The target was a death domain-containing protein from Pseudoalteromonas.

Target sequence: MVKAWIKVGVRLAALLILSTQLGCSLHLVSEYDRASQNQMLSLMKKIDGFYLHMSNVTPTKRKFSHYTSGYTNIEVEINALLQRQKVRELNELTVKQVEILLELWQQGKLAHKTKDSISDFIIKRRRSEYQRVMLAMIRGEESKA

Starting binder: MSEEEKESIRSKADPYFAVLDKLWEKLIKVLKSSGKLDKPTKKIIKLLILIIQMAEIPVLKIMLKLNDKDD

Structure prediction before any mutation:
Amino acid sequence: MVKAWIKVGVRLAALLILSTQLGCSLHLVSEYDRASQNQMLSLMKKIDGFYLHMSNVTPTKRKFSHYTSGYTNIEVEINALLQRQKVRELNELTVKQVEILLELWQQGKLAHKTKDSISDFIIKRRRSEYQRVMLAMIRGEESKA
Amino acid sequence: MSEEEKESIRSKADPYFAVLDKLWEKLIKVLKSSGKLDKPTKKIIKLLILIIQMAEIPVLKIMLKLNDKDD
């Protein structure tokens, strides 16, 4: 019982602190941008398609050299999304989400390059991780509509 | 640490993502079921979006840190 009350107290304190930080009546988040939402949805499909194609062959056939074009093309798309989010006012949290996506992508690319292979376990987990990041920013944009 | 061991650690974040999923589902359901929104209600919705996005960032950074050790 004491543990449950402490958790409730911490959550209430966090919400109260956030509320006092936002006392003015101004805009708290960026305005809805349909182009951004469409770009996010398209990118999510491209990332998922990349890993689905990779999963269709055995791990011994997943040499990094077979995927350099796919890695580069998706990184270009992530950077394009990042630049669009940076020019939107009051959009810092979405920018952070895209920065996390870019870093996660670059780390996944480096890991695949270093080992020159990738297992089914890693493909499944990376797909889940990218989907989590993409859904986070898509849901944020959808809620503004 | 093996890739499989790193994946086991990453799976411990799944309960936090489940909570975030439920928060988003409830917010979006309310938005879809609502008609015209007045200014106080729109301000509350924007505050909820901000709070959920702020809560998501630490969980997403945990995923990033686990991958940062892949060298």

All structures and binding effects described here were predicted by computation, and none is an experimental finding.

The first mutant combined Glu3Asp in the binder's first helix with Asp68Lys in its second, and it ranked better. Glu3 had made no steady contact, whereas the shorter Asp3 lay against target Phe121. Lys68 packed on target Gln107, which Asp68 had only grazed. Either replacement could have been responsible, and both were carried forward in the current lead.

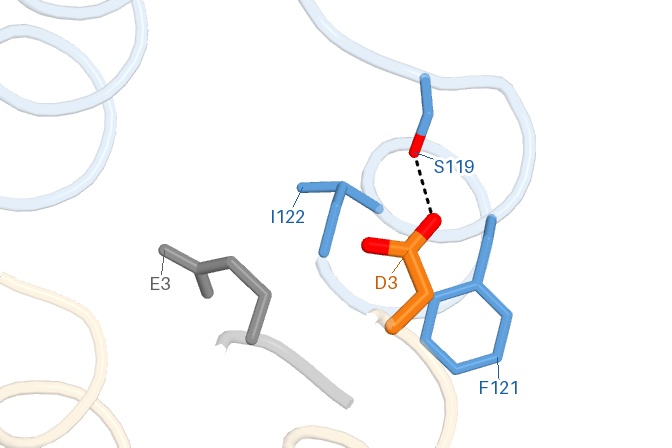
Glu3Asp near target Ser119, Phe121 and Ile122, with the old side chain (overlaid on the new pose) in gray, the new one in orange and target residues in blue. The close-ups each come from a single predicted structure, whose polar contacts are dashed; the discussion ignores those that don't recur across predictions.

Trp24Phe with Leu50Lys gave a large predicted loss. In the first helix, Trp24 had covered target Arg139 and Gly140, but Phe reached only Arg139. In the second, Lys50 gave up leucine's contact with target Val29, instead touching Leu93 and hydrogen bonding to the Leu28 backbone. Both the smaller ring and a charge among nonpolar residues were plausible costs.

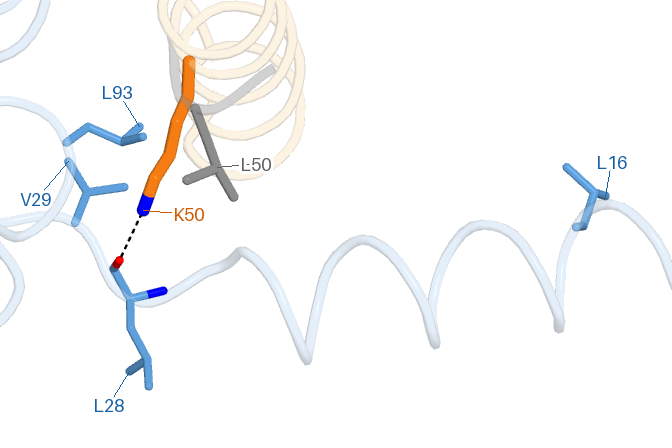
Leu50Lys beside target Leu16, Leu28, Val29 and Leu93.

Lys46Glu and Met54Lys, both in the second helix, left computed binding about the same. Glu46 still packed on the target loop at Leu28 and Val29 and added a hydrogen bond to the Leu28 backbone. Lys54 rested on target Leu93 as methionine had, presumably through its hydrocarbon stem. The current lead stayed as it was.

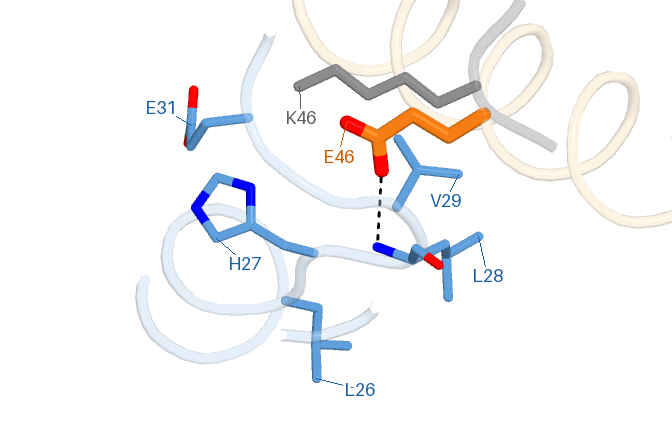
Lys46Glu beside target Leu26, His27, Leu28, Val29 and Glu31.

Asp70Glu, at the end of the second helix, also made no real difference to the ranking and was not kept. Asp70 had no steady partner in the current lead, and the longer glutamate only brushed target Phe121 and Ile122.

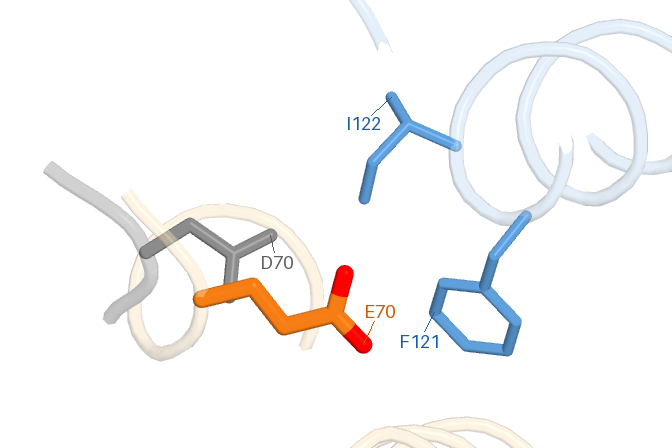
Asp70Glu near target Phe121 and Ile122.

With Trp24Phe alone, the modelled interaction became much weaker. The ring again kept target Arg139 and lost Gly140, and binder Lys46 and Ile49 lost their contacts with target Val29. This replacement was therefore enough for a large loss without Leu50Lys. Tryptophan's broad indole probably filled the space along this target helix better than a phenyl ring.

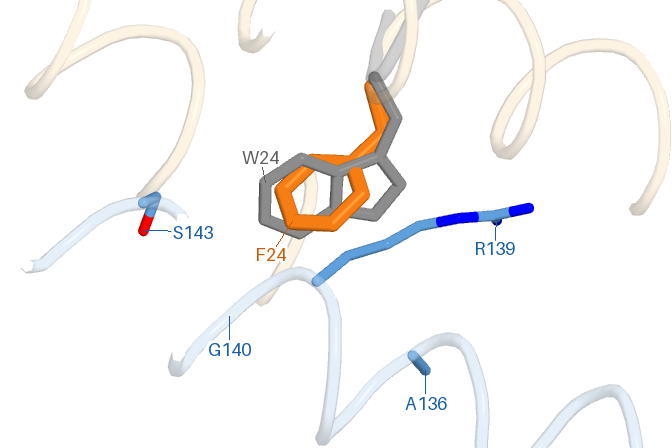
Trp24Phe beside target Ala136, Arg139, Gly140 and Ser143.

The calculation strongly disfavored Leu50Asp paired with Glu56Phe, both in the second helix. Leu50 had packed on target Val29, while aspartate hardly reached Leu28, Val29 or Leu93. Glu56 had hydrogen bonded to target Gln97 and touched Ala136, and phenylalanine found no stable partner. Each position gave up an interaction, so the loss could not be assigned to either.

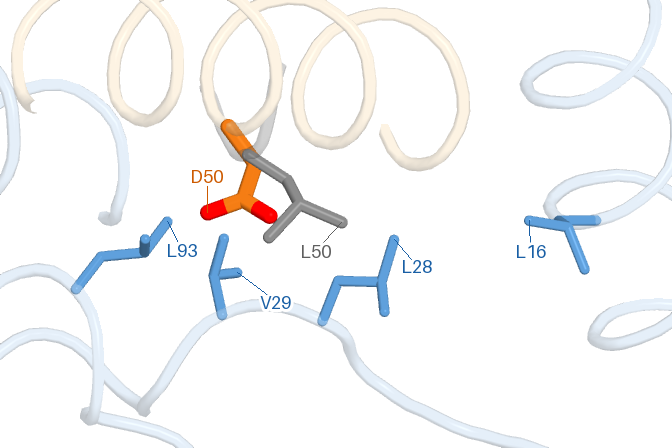
Leu50Asp near target Leu16, Leu28, Val29 and Leu93.

Lys46Glu by itself ranked about level with the current lead and was not adopted. It again kept the packing on target Leu28 and Val29 and bonded to the Leu28 backbone, while binder Lys43 bonded to the backbone of target Leu26. The loop seemed to tolerate either charge, and the added hydrogen bonds brought no clear benefit.

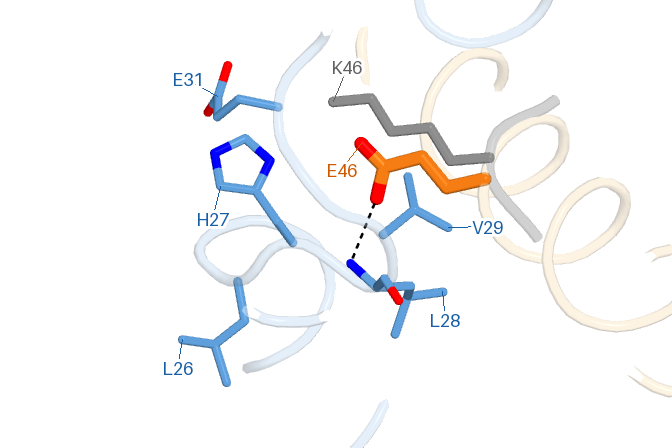
Lys46Glu against the target loop at Leu26, His27, Leu28, Val29 and Glu31.

Computed binding went down sharply with Leu64Lys. Leu64, in the second helix, had packed on target Glu103, Leu104 and Gln107. Lysine still touched the first two, forming a salt bridge with Glu103 and a backbone hydrogen bond with Gln107, but the binder shifted and lost contacts at target Gly140, Leu28 and Val29. The salt bridge apparently could not make up for leucine's nonpolar fit.

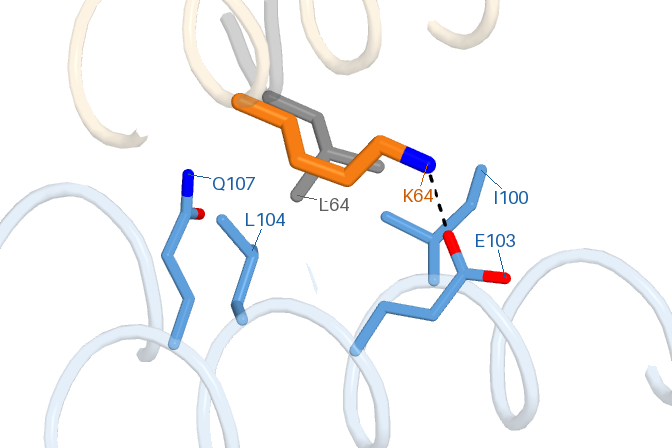
Leu64Lys beside target Ile100, Glu103, Leu104 and Gln107.

Glu7Trp and Phe17Asp, both in the first helix, ranked far worse. Glu7 had packed on target Phe121 and paired with Arg125, whereas tryptophan made no lasting contact. Asp17 stayed against target Arg132 and formed a salt bridge, but lacked the flat ring that suits an arginine side chain. Either change could have contributed.

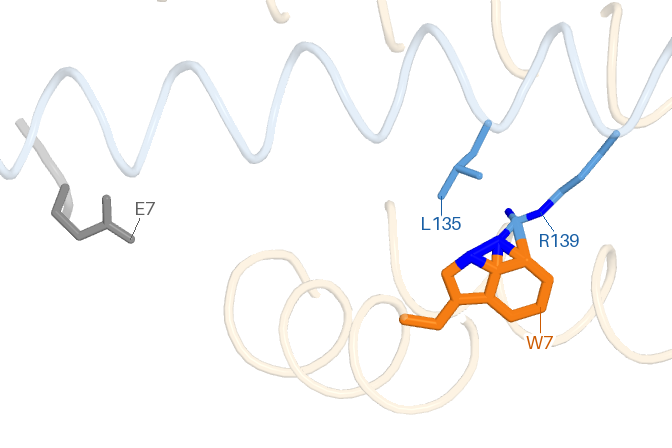
Glu7Trp, with the old binder overlaid on the new pose and target Leu135 and Arg139 drawn.

A predicted loss followed Asp3Ala with Lys61His. Alanine dropped the contact with target Phe121, while His61, in the second helix, packed on target Ile100 as lysine had. The missing contact was the more visible change, though the pairing left the cause open.

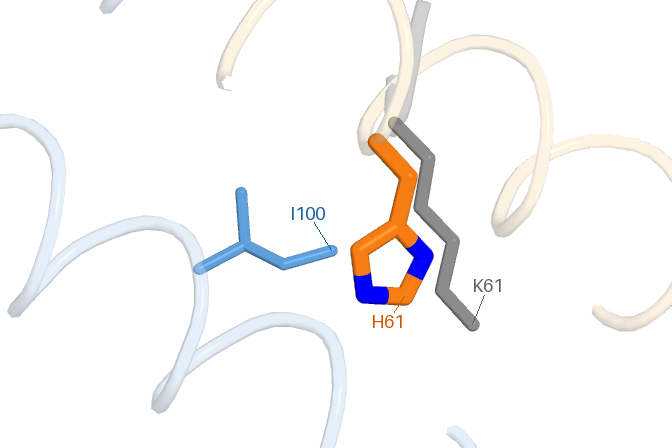
Lys61His beside target Ile100.

Phe17Met made the modelled interaction far weaker. Methionine still lay on target Arg132, but binder Trp24 lost target Gly140 and binder Leu31 lost target Ser143. Together with the aspartate mutant, this suggested that merely touching Arg132 was not enough, and that a rigid aromatic ring helped seat the first helix.

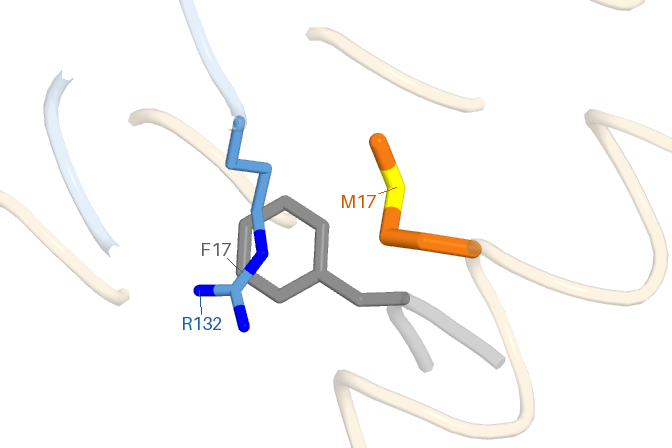
Phe17Met beside target Arg132.

Gln53Leu plus Asn67His, in the second helix, was disfavored by the calculation. Leu53 kept the packing on target Leu93 but could not reproduce glutamine's hydrogen bond to Thr94. His67 retained asparagine's contact with target Leu104 and its hydrogen bond to Glu129, and added packing on Gln107 and Glu129. The lost Thr94 bond was a possible cause, though it was not isolated.

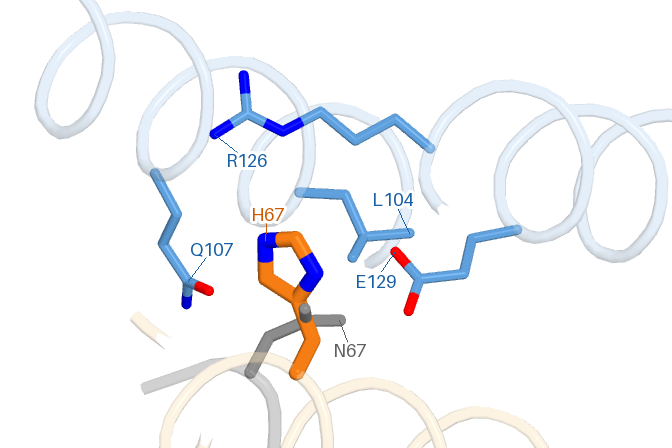
Asn67His among target Leu104, Gln107, Arg126 and Glu129.

Asp3Phe together with Lys46Leu produced a large predicted loss. Phe3 touched target Phe121 just as aspartate had. Leu46 held target Val29 but not Leu28, and binder Ile49 lost target Val29 and Lys144. A branched nonpolar residue may have suited the loop less well than lysine or glutamate, but Phe3 could also have been responsible.

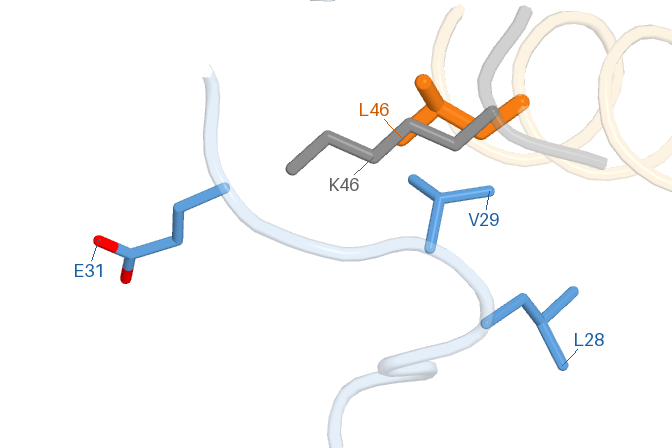
Lys46Leu beside target Leu28, Val29 and Glu31.

Computed binding fell steeply with Asp21Asn and Trp24Met. Asp21, in the first helix, had formed salt bridges with target Arg132 and Arg139, while neutral asparagine only hydrogen bonded to the Arg132 backbone. Met24 kept target Arg139 but lost Gly140, and the binder shifted. Losing the charge and losing the large ring may both have hurt.

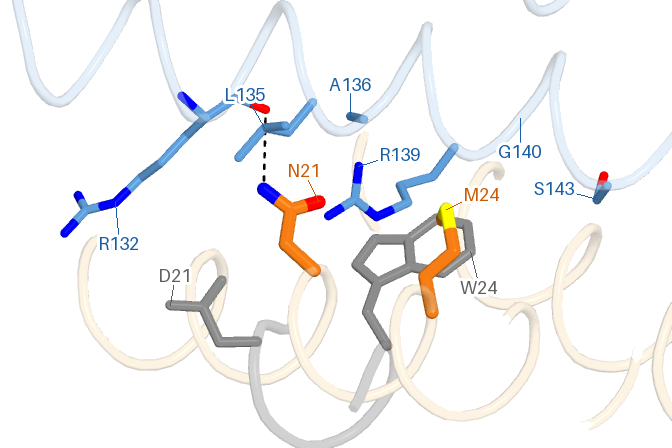
Asp21Asn and Trp24Met along target Arg132, Leu135, Ala136, Arg139, Gly140 and Ser143.

Asn67Leu gave a predicted gain. Asparagine had touched target Leu104 and hydrogen bonded to Glu129, while leucine packed on both. The hydrogen bond was thus dispensable, and nonpolar contact with Leu104 and the stem of Glu129 was probably worth more. This mutant became the current lead.

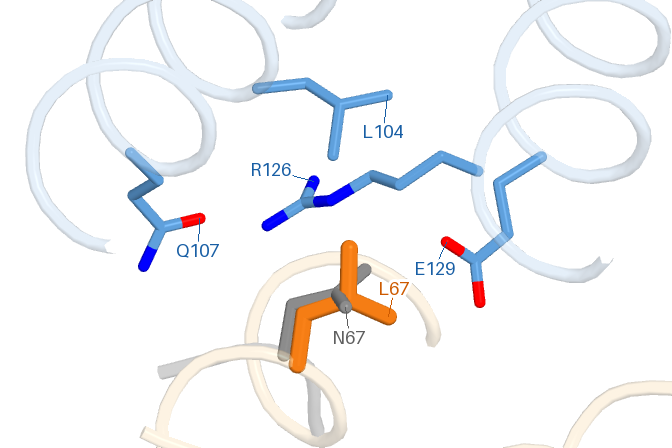
Asn67Leu among target Leu104, Gln107, Arg126 and Glu129.

Trp24Phe with Asp71Asn ranked far below the current lead. Phe24 once more lost target Gly140. At the binder's C-terminus, where aspartate had made only glancing contacts, Asn71 hydrogen bonded to target Gln107 and the Ala111 backbone and packed on Leu110 and Ala111. These additions did not rescue a replacement already costly on its own.

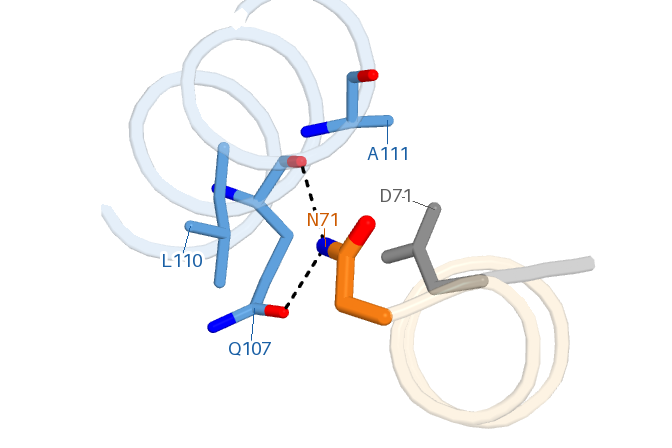
Asp71Asn near target Gln107, Leu110 and Ala111, with the old binder overlaid on the new pose.

Combining Trp24Phe with Lys46Glu made the modelled interaction much weaker. Glu46 regained packing on target Leu28 and bonded to its backbone, and this time Phe24 kept both target Arg139 and Gly140. The contacts did not explain the loss. Every mutant lacking Trp24 had fared badly, however, which pointed to the indole's overall size and fit more than to the Gly140 contact alone.

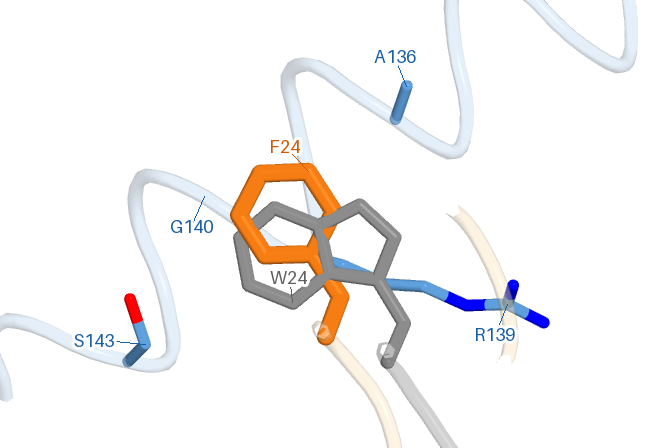
Trp24Phe against target Ala136, Arg139, Gly140 and Ser143.

Lys46Glu with Leu60Met was favored by the calculation. Glu46 made its usual contacts with target Leu28 and Val29. In the second helix, Leu60 had packed on target Ile100 and Val133, and the longer, more flexible methionine also reached Gln97. Because Lys46Glu had been neutral earlier, Met60 was the likelier contributor, although it was never tested alone. Both replacements entered the current lead.

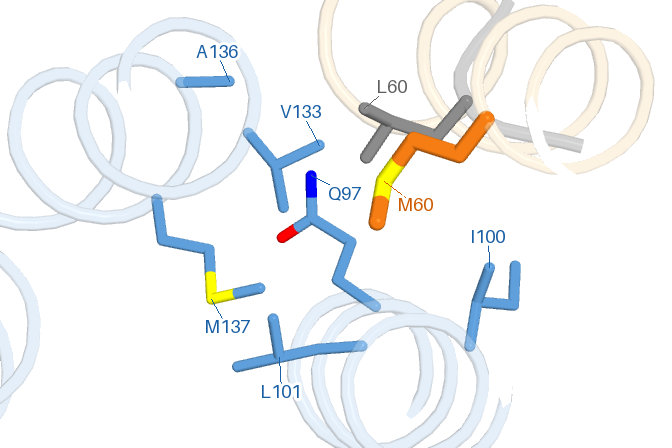
Leu60Met among target Gln97, Ile100, Leu101, Val133, Ala136 and Met137.

With Leu64Lys and Asp70Glu, computed binding went down. Lys64 again formed a salt bridge with target Glu103 and kept Leu104. Glu70 paired with target Arg125, where aspartate had only skimmed Lys115, but binder Glu7 lost its own contacts with target Arg125 and Phe121. The earlier single replacements made Lys64 the likelier cause, and neither change was kept.

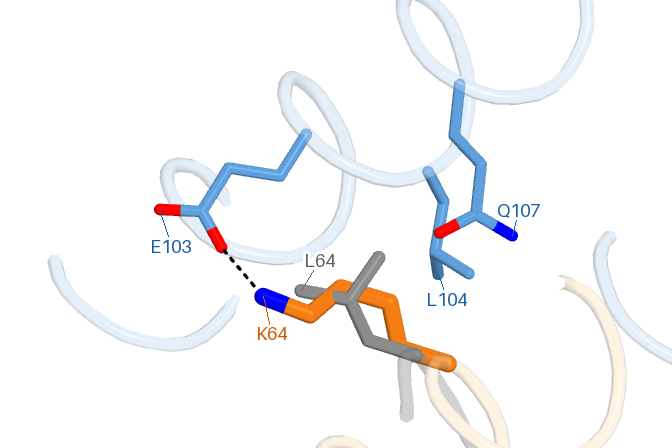
Leu64Lys beside target Glu103, Leu104 and Gln107.

The best design overall carried Glu3Asp, Lys46Glu, Leu60Met, Asn67Leu and Asp68Lys. It ranked far better than the starting binder, and its interface was predicted with confidence.

Final binder: MSDEEKESIRSKADPYFAVLDKLWEKLIKVLKSSGKLDKPTKKIIELLILIIQMAEIPVMKIMLKLLKKDD

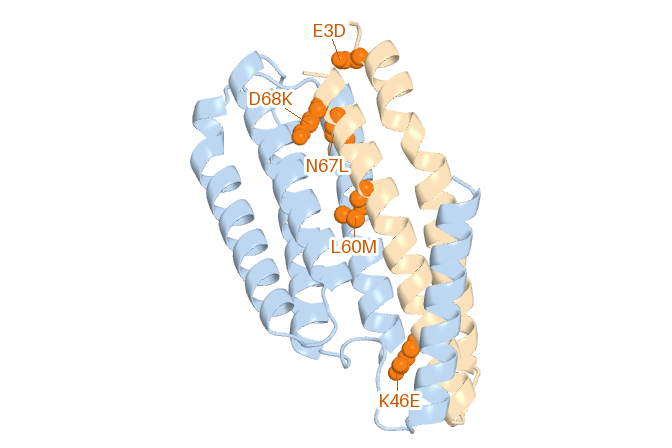
The final complex, with the target in pale blue, the binder in pale orange and the side chains that differ from the start as orange spheres.

On the binder's first helix, the predictions favored aromatic residues against the target's arginines: Phe17 on Arg132, and Trp24 on Arg139 and Gly140. Single replacements at both positions caused large predicted losses. Binder Glu7 and Asp21 supplied acidic partners for target Arg125 and Arg139, although each was only changed alongside one of those aromatics.

On the second helix, the predictions favored nonpolar side chains at binder positions 60, 64 and 67, facing the target surface around Ile100, Leu104 and Val133. The evidence was direct for Leu64 and Leu67 and indirect for Met60. Paired replacements also tentatively supported binder Leu50 on target Val29, polar Gln53 and Glu56 near target Thr94 and Gln97, and Asp3 and Lys68 at target Phe121 and Gln107. Binder position 46 accepted lysine or glutamate.

The changes to avoid, according to the predictions, were shrinking Trp24, removing the ring of Phe17 and putting lysine in place of Leu64. Extra salt bridges and hydrogen bonds did not make up for disturbing these residues.